# Reshaping a minibinder against a PemK/MazF toxin

A tryptophan sits on a strand of this target, a type II toxin-antitoxin system PemK/MazF family toxin from Actinocatenispora. It shares the binding site with several arginines and a loop of mostly small or polar residues. The binder was a helical protein of 89 residues. All structures here were modelled, and each effect on binding is a prediction from how the modelled interface scored, not a measurement.

Target sequence: MTIGVIPRVGQTVYLGAEASPQFRARPIQLLITSPPQPSTIDAAEHRAAAEARWLLLTGWELDPRGQRVLHRTVSARAAGISILPDRT

Starting binder: MSMVEKAYEFLELAKKVDEKIVKKVIDNAGLDPEIEKEIRSMVEMLRKNKVTVEDVKKEIKEMPEEYGHMMKGDLISLYSSLMEALAKQ

Co-folded model of the target and the binder:
């Protein structure tokens, strides 16, 4: 499990309470399908993903068996994202 | 179009697109109930011309930081789903 590193396409992340209050009661796993982007409230704010406190993550939410159930975009604190190890 | 712009474009399209399509997209988005309720309220007020998209942008900017980020993420997801639904008409 790796914390505080920007996830890459093809990696699966765990998102719980430290990633967002959205996931406190129901943590999720997300298989990343697009490069993470900085999450900003203002459209005029531009920042590299490496510097952003919040990231927009796009990917497949996985069920407990690892099956893809919903393709979505969520916002998560960069410091609260846990990158799960590859199976291989 | 940037990810932030997609969130706000969802709101613009939700004013114009057939209300039944917008409802179906929201129904199928897997949103948390509280977020879903707020988005439906925003769309209803936009469609009734009680607020503008600029008013909604300001409201989102003024939310607590965490909630604003959550809302933006969900609006982006809805944008993608709406564009897919429109392409299938």
């Amino acid at each position: 499990m790796t914390i505080g590193v920007i996830p890459r396409v093809g990696q699966t992340v765990y998102l719980g309470a430290e990633a967002s209050p959205q996931f406190r009661a129901r943590p999720i796993q997300l298989l990343i399908t697009s490069p993470p982007q900085p999450s900003t409230i203002d459209a005029a704010e531009h920042r590299a993903a490496a510097e952003a406190r919040w990231l927009l993550l796009t990917g497949w939410e996985l069920d407990p068996r690892g099956q893809r159930v919903l393709h979505r975009t969520v916002s998560a604190r960069a410091a609260g994202i846990s990158i799960l190890p590859d199976r291989t | 179009m940037s990810m932030v712009e997609k969130a706000y474009e969802f709101l613009e399209l939700a004013k114009k697109v057939d209300e039944k399509i917008v409802k179906k997209v929201i129904d199928n988005a897997g949103l948390d109930p509280e977020i879903e309720k707020e988005i439906r309220s925003m769309v209803e007020m936009l469609r009734k011309n009680k607020v503008t998209v600029e008013d909604v942008k300001k409201e989102i900017k003024e939310m607590p930081e965490e909630y604003g980020h959550m809302m933006k993420g969900d609006l982006i997801s809805l944008y993608s789903s709406l564009m897919e639904a429109l392409a299938k008409q």

At the start, the binder's fifth helix made most of the contacts, reaching the target's tryptophan, W54, along with R53, L56, T73 and R77. The first and fourth helices met the target loop running from Q37 to A43.

## M3L/K72L

As a variant of the starting design, M3L/K72L was predicted to be a far stronger binder. In the first helix, leucine 3 lay against the target's Q37 and L56, as methionine had. In the fifth, lysine 72 had touched the target's T40 and hydrogen-bonded to its backbone, whereas leucine only grazed S39 and T40.

Leucine is cheaper to bury than a charged lysine, which may have outweighed the lost bond, though neither replacement was tried alone. Both were carried forward.

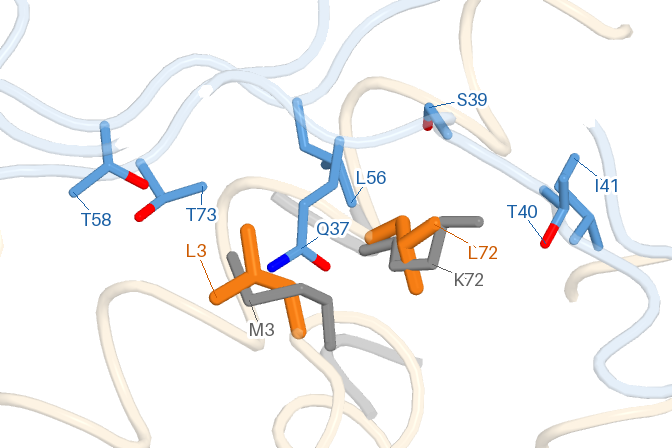
M3L/K72L near the target's Q37, S39, T40 and L56, with old side chains in gray, new ones in orange and target residues in blue. The close-ups each come from a single predicted structure, whose polar contacts are dashed; the text counts only contacts that most of the models share.

## K57R/S77T

K57R/S77T likely made the binder tighter than the best design so far. Threonine 77, in the fifth helix, kept serine's hydrogen bond to the target's T73 backbone and added contact with the target's R72, plausibly through its extra methyl group. Arginine 57, in the fourth helix, brushed the target's A43, where lysine had made no lasting contact.

The binder's L72 also settled against the target's I41. Either replacement could have driven the gain, and both were kept.

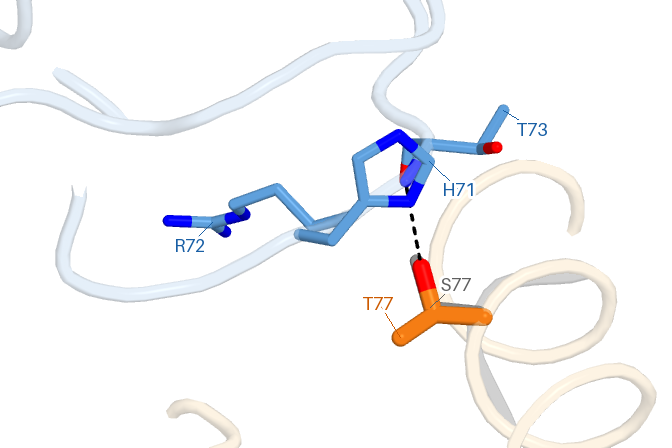
S77T beside the target's H71, R72 and T73.

## L3N/K61R

Relative to the best design so far, L3N/K61R made the binder poorer in the prediction. Asparagine 3 still touched the target's L56, but lost leucine's packing and backbone hydrogen bond with Q37. Arginine 61, in the fourth helix, rested on the target's I41 just as lysine had, while the binder's L72 slipped off that residue. The losses at Q37 and I41 may explain the decline, and the pair was dropped.

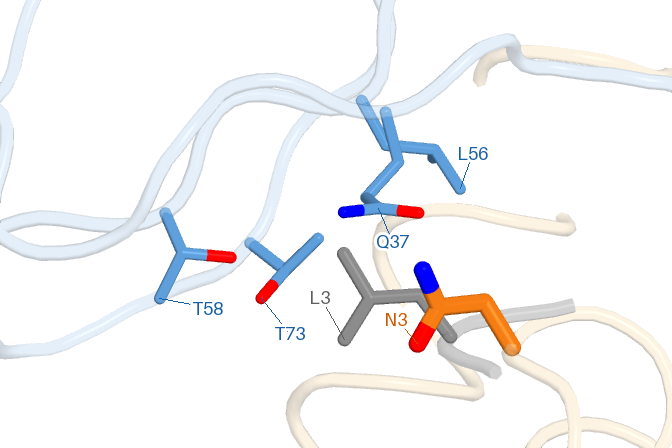
L3N with the target's Q37, L56, T58 and T73.

## R57N

As a variant of the best design so far, R57N was a weaker binder in the model. Arginine had only skimmed the target's A43, and asparagine only skimmed I41. Such faint contacts explain little, although arginine's length or charge may have mattered at the rim of the site. R57 stayed.

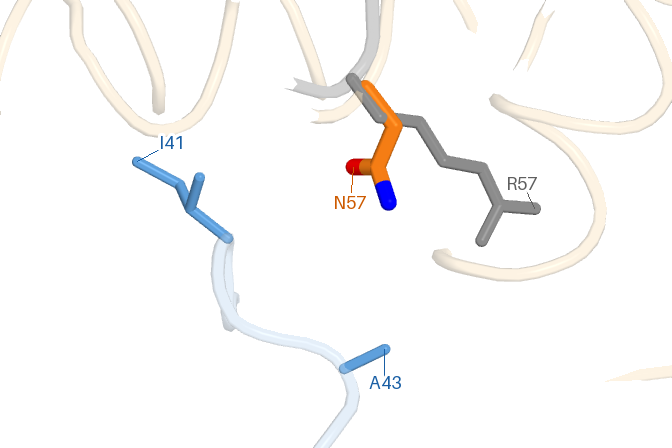
R57N near the target's I41 and A43.

## E65V/E66M

E65V/E66M likely made the binder far looser than the best design so far. Glutamate 65, in the fifth helix, had formed a salt bridge with the target's R53 and had both hydrogen-bonded to and packed against W54. Valine could make neither polar interaction and hardly reached I41, E45 or W54.

Methionine 66 preserved glutamate's packing on the target's P21 and W54. The contacts therefore point to position 65, though removing a second negative charge near the target's arginines may also have hurt. Neither replacement was kept.

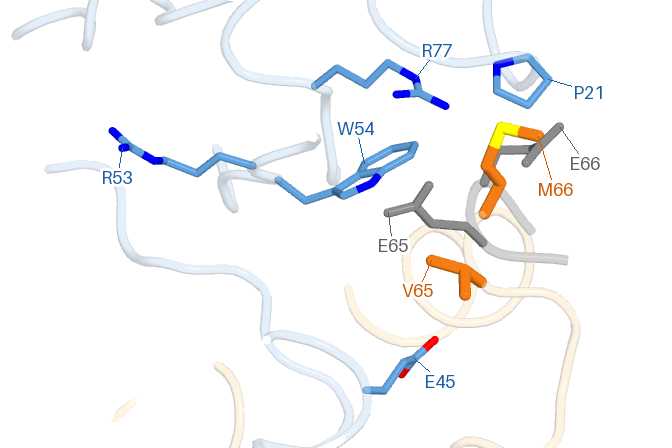
E65V/E66M among the target's P21, E45, R53, W54 and R77.

## D32Q

Relative to the best design so far, D32Q gave a poorer predicted binder. Aspartate 32, in a binder loop, had made only glancing contact with the target's Q22. The longer glutamine lay against Q22 and hydrogen-bonded to its backbone, so the contacts do not explain the decline. Aspartate's charge, or its fit within its own loop, may have been worth more, and it remained.

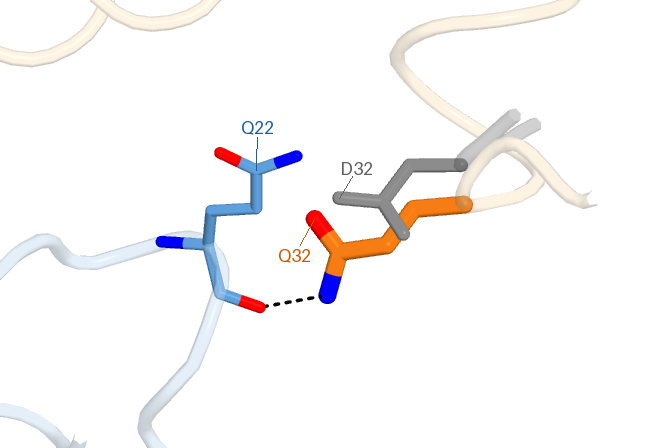
D32Q next to the target's Q22.

## E65S/M70F

As a variant of the best design so far, E65S/M70F was predicted to bind far more weakly. Serine 65 lost glutamate's interactions with the target's R53 and W54 and merely brushed I41. Further along the helix, phenylalanine 70 spread across the target's P21, Q22 and W54, where methionine had met only Q22. The binder's L72 lost its hold on I41.

Broader aromatic contact did not rescue this variant, which was dropped. The result again suggests that position 65 needs glutamate's reach and charge, although phenylalanine may have carried its own cost.

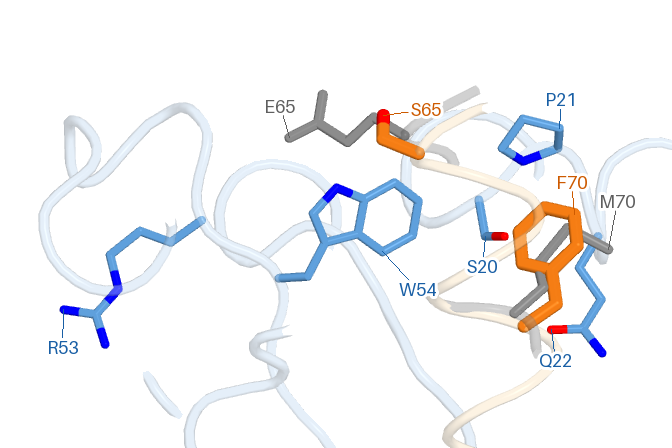
E65S/M70F with the target's S20, P21, Q22, R53 and W54.

## A29V/D32P

A29V/D32P likely left the binder looser than the best design so far. Valine 29, in the second helix, was as marginal a neighbor of the target's L70 as alanine had been. Proline 32 lost aspartate's light touch on the target's Q22.

With so little change at the interface, the cause may lie within the binder: valine is a poorer helix former than alanine, and proline restricts the backbone. Both were discarded.

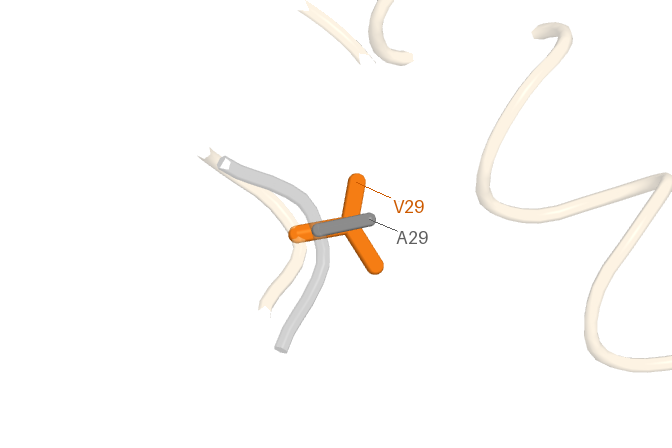
A29V, with no target residue close enough to be drawn.

## L3E/G68L

Relative to the best design so far, L3E/G68L made a far poorer binder in the model. Glutamate 3 stayed against the target's Q37 but lost the backbone hydrogen bond to it and the contact with L56. In the fifth helix, glycine 68 had grazed the target's I41, while leucine found no stable partner.

The binder's H69 also came off I41 as its I60 moved onto it. Added bulk at position 68 may have shifted the helices, but its effect cannot be separated from that of L3E. The pair was dropped.

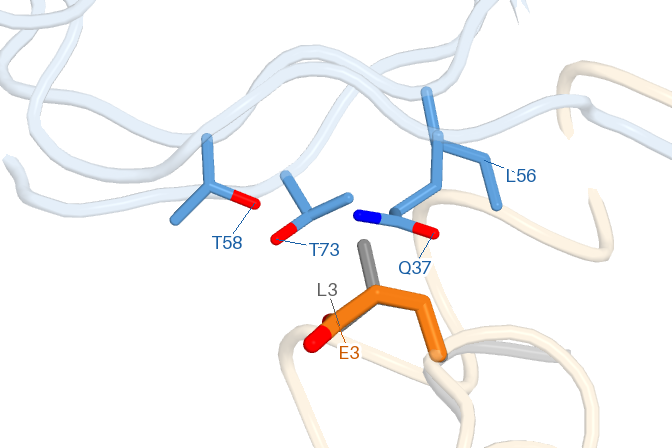
L3E near the target's Q37, L56, T58 and T73.

## H69Y

As a variant of the best design so far, H69Y was a far weaker predicted binder. Histidine 69, in the fifth helix, had nestled against the target's S39, I41 and W54 and hydrogen-bonded to S39. Tyrosine kept the packing and added contact with T40 and a backbone hydrogen bond to S75, but gave up the bond to S39.

The disturbance spread: the binder's E65 lost its hydrogen bond and packing with W54, and its L3 lost the backbone bond to Q37. The larger ring probably fitted only by displacing other contacts. H69 stayed.

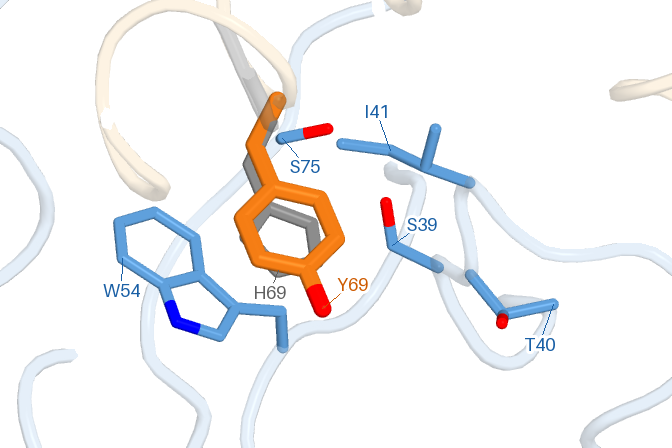
H69Y among the target's S39, T40, I41, W54 and S75.

## Y8F/A29K

Y8F/A29K likely made the binder neither tighter nor looser than the best design so far. Tyrosine 8, in the first helix, had hydrogen-bonded to the target's I41 backbone in the starting design, but by now only grazed that residue. Phenylalanine made no lasting contact. Lysine 29 brushed the target's L70 and H71, little more than alanine had done. Both positions appeared peripheral, and the replacements were not adopted.

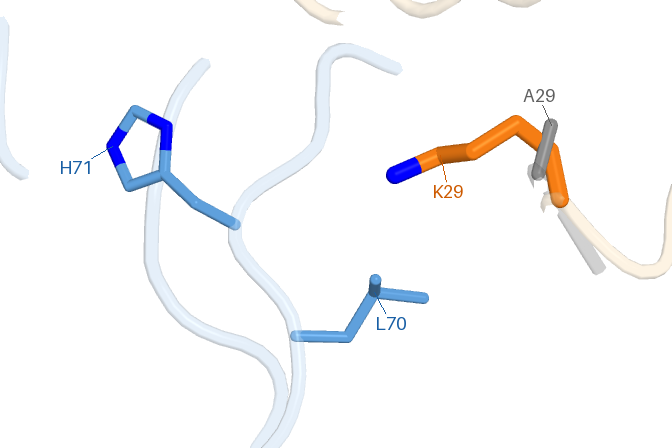
A29K near the target's L70 and H71.

## K61Y/L72V

Relative to the best design so far, K61Y/L72V made the binder far poorer by prediction. Tyrosine 61 kept lysine's contact with the target's I41 but removed a positive charge near D42. Valine 72 only skimmed the target's T40, I41 and L56, where leucine had packed on I41.

New contacts from the binder's V4 to T40 and its I60 to I41 did not compensate. Valine may have been too short, though the tyrosine could share the blame. Neither was retained.

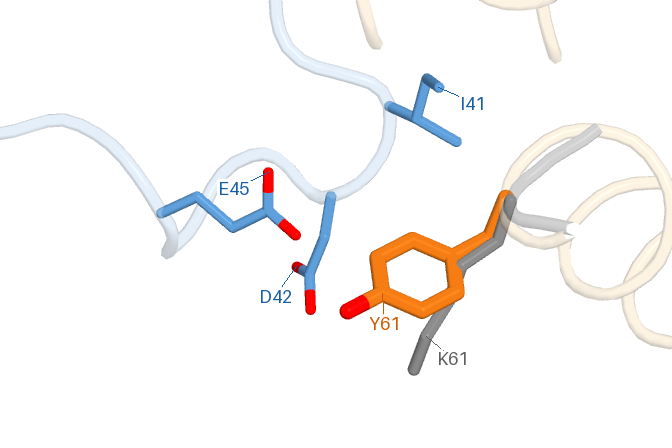
K61Y beside the target's I41, D42 and E45.

## I76V

As a variant of the best design so far, I76V was predicted to be a stronger binder. Isoleucine 76, in the fifth helix, had touched the target's L56 and T73. Valine, one carbon smaller, kept only T73. A lost contact does not itself explain a gain, but the smaller side chain may have let the helix sit more comfortably against the target's strands. I76V was carried forward.

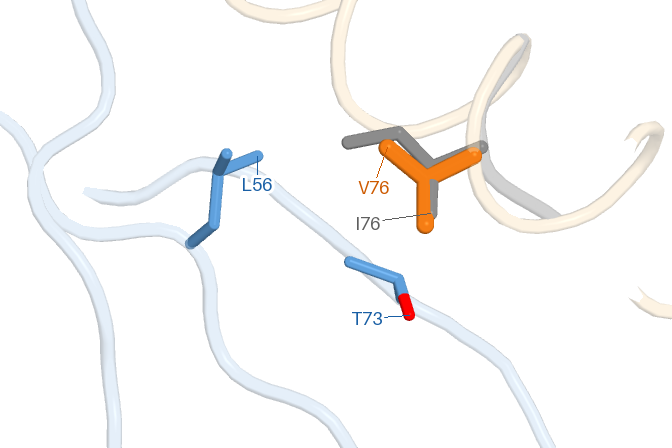
I76V with the target's L56 and T73.

## L3D/I21L

L3D/I21L likely left binding about as tight as in the best design so far. Aspartate 3 preserved leucine's backbone hydrogen bond to the target's Q37 and its packing on Q37 and L56, and added a side-chain hydrogen bond to Q37. Position 21, in the second helix, stayed out of steady contact with either side chain.

Position 3 therefore need not be hydrophobic. Keeping the contacts with both Q37 and L56 may matter more, as the asparagine and glutamate variants each lost some of them. With no gain, L3 and I21 remained.

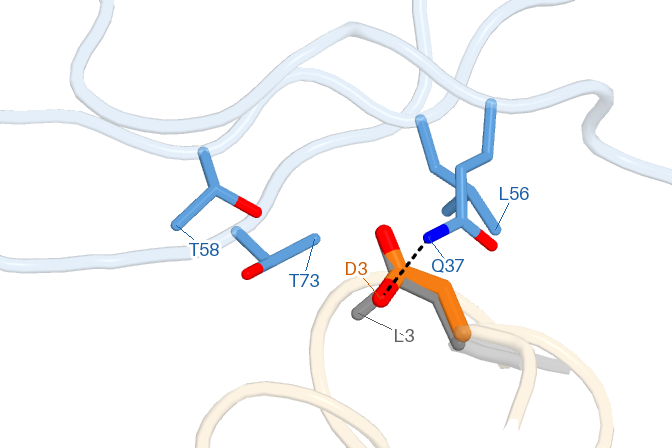
L3D near the target's Q37, L56, T58 and T73.

## V4L/R57K

Relative to the best design so far, V4L/R57K gave a poorer binder in the model. Valine 4, in the first helix, had lightly touched the target's P38, T40 and L56, while leucine brushed only T40. Returning to lysine at 57 removed the faint contact with the target's A43. These small changes leave the cause unclear, though the result fits the preference for arginine seen with R57N. Both were dropped.

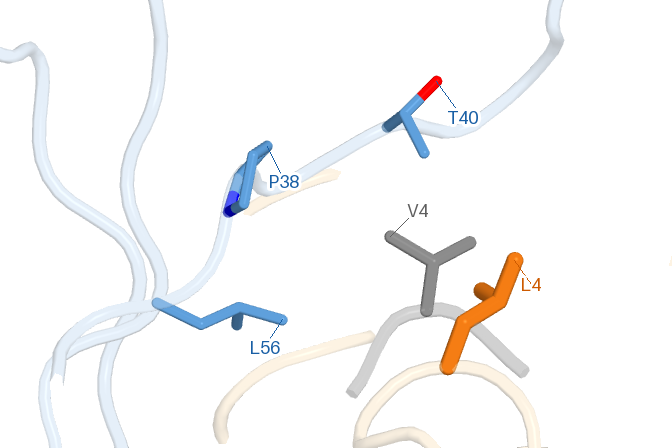
V4L near the target's P38, T40 and L56.

## L72I/V76I

As a variant of the best design so far, L72I/V76I was predicted to be a far weaker binder. Isoleucine 72, like valine before it, only grazed the target's T40, I41 and L56. Isoleucine 76 regained contact with L56, undoing an earlier favorable replacement.

The binder's V4 picked up the target's A43 and its Y8 and I60 engaged I41, but L3 lost its backbone bond to Q37. Isoleucine and valine both branch close to the backbone, a shape that may suit position 72 poorly, though neither was tried there alone. The pair was not kept.

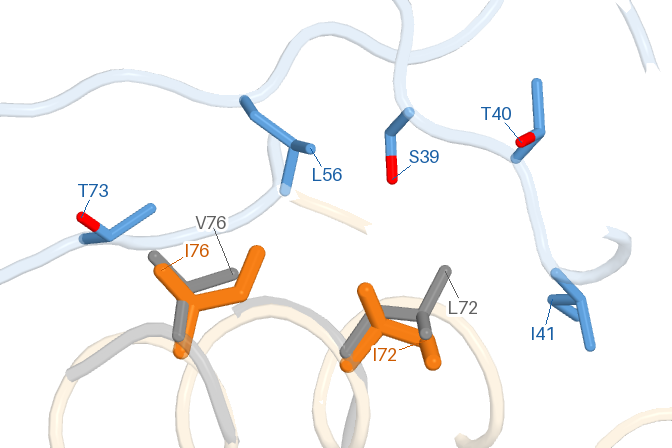
L72I/V76I with the target's S39, T40, I41, L56 and T73.

## The final design

The best design overall carried M3L/K57R/K72L/I76V/S77T. It was predicted to bind far better than the starting design, and its interface was modelled with confidence.

Final binder: MSLVEKAYEFLELAKKVDEKIVKKVIDNAGLDPEIEKEIRSMVEMLRKNKVTVEDVRKEIKEMPEEYGHMMLGDLVTLYSSLMEALAKQ

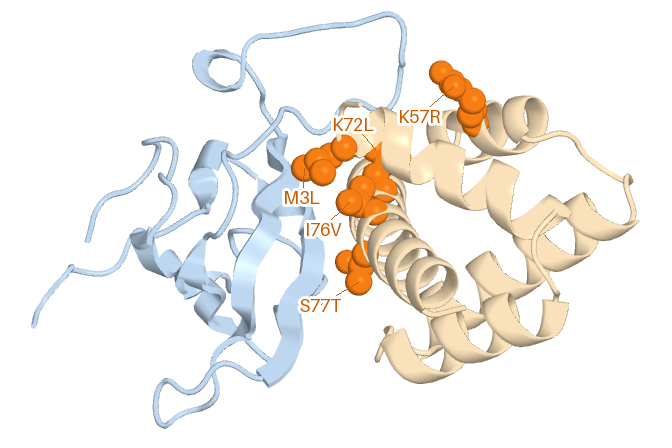
The final complex, with the target in pale blue, the binder in pale orange and the side chains that differ from the start as orange spheres.

## What this target wants from a binder

The predictions favor a helix laid across the target's W54, with acidic side chains facing the nearby arginines. In the final model, the binder's E65 paired with R53 and hydrogen-bonded to W54, while E66 paired with R77 and packed on P21 and W54. Histidine suited position 69, bonding to the target's S39 while fitting against I41 and W54.

Further along, the models favor leucine at 72 against the target's I41, a compact valine at 76 against T73, and threonine at 77 touching R72 and bonding to the T73 backbone. Around the edges, they favor K61 against the target's I41 and D42, M70 against Q22, and leucine or aspartate at position 3 to hold both Q37 and L56. R57 and D32 were preferred despite making little contact.

The predictions argue against tyrosine at 69 and isoleucine at 76. With less certainty, since these came in pairs, they also disfavor short neutral residues at 65, valine or isoleucine at 72, and bulk at 68. Extra contact alone was a poor guide, as several variants touched the target in new places and were still predicted to bind worse.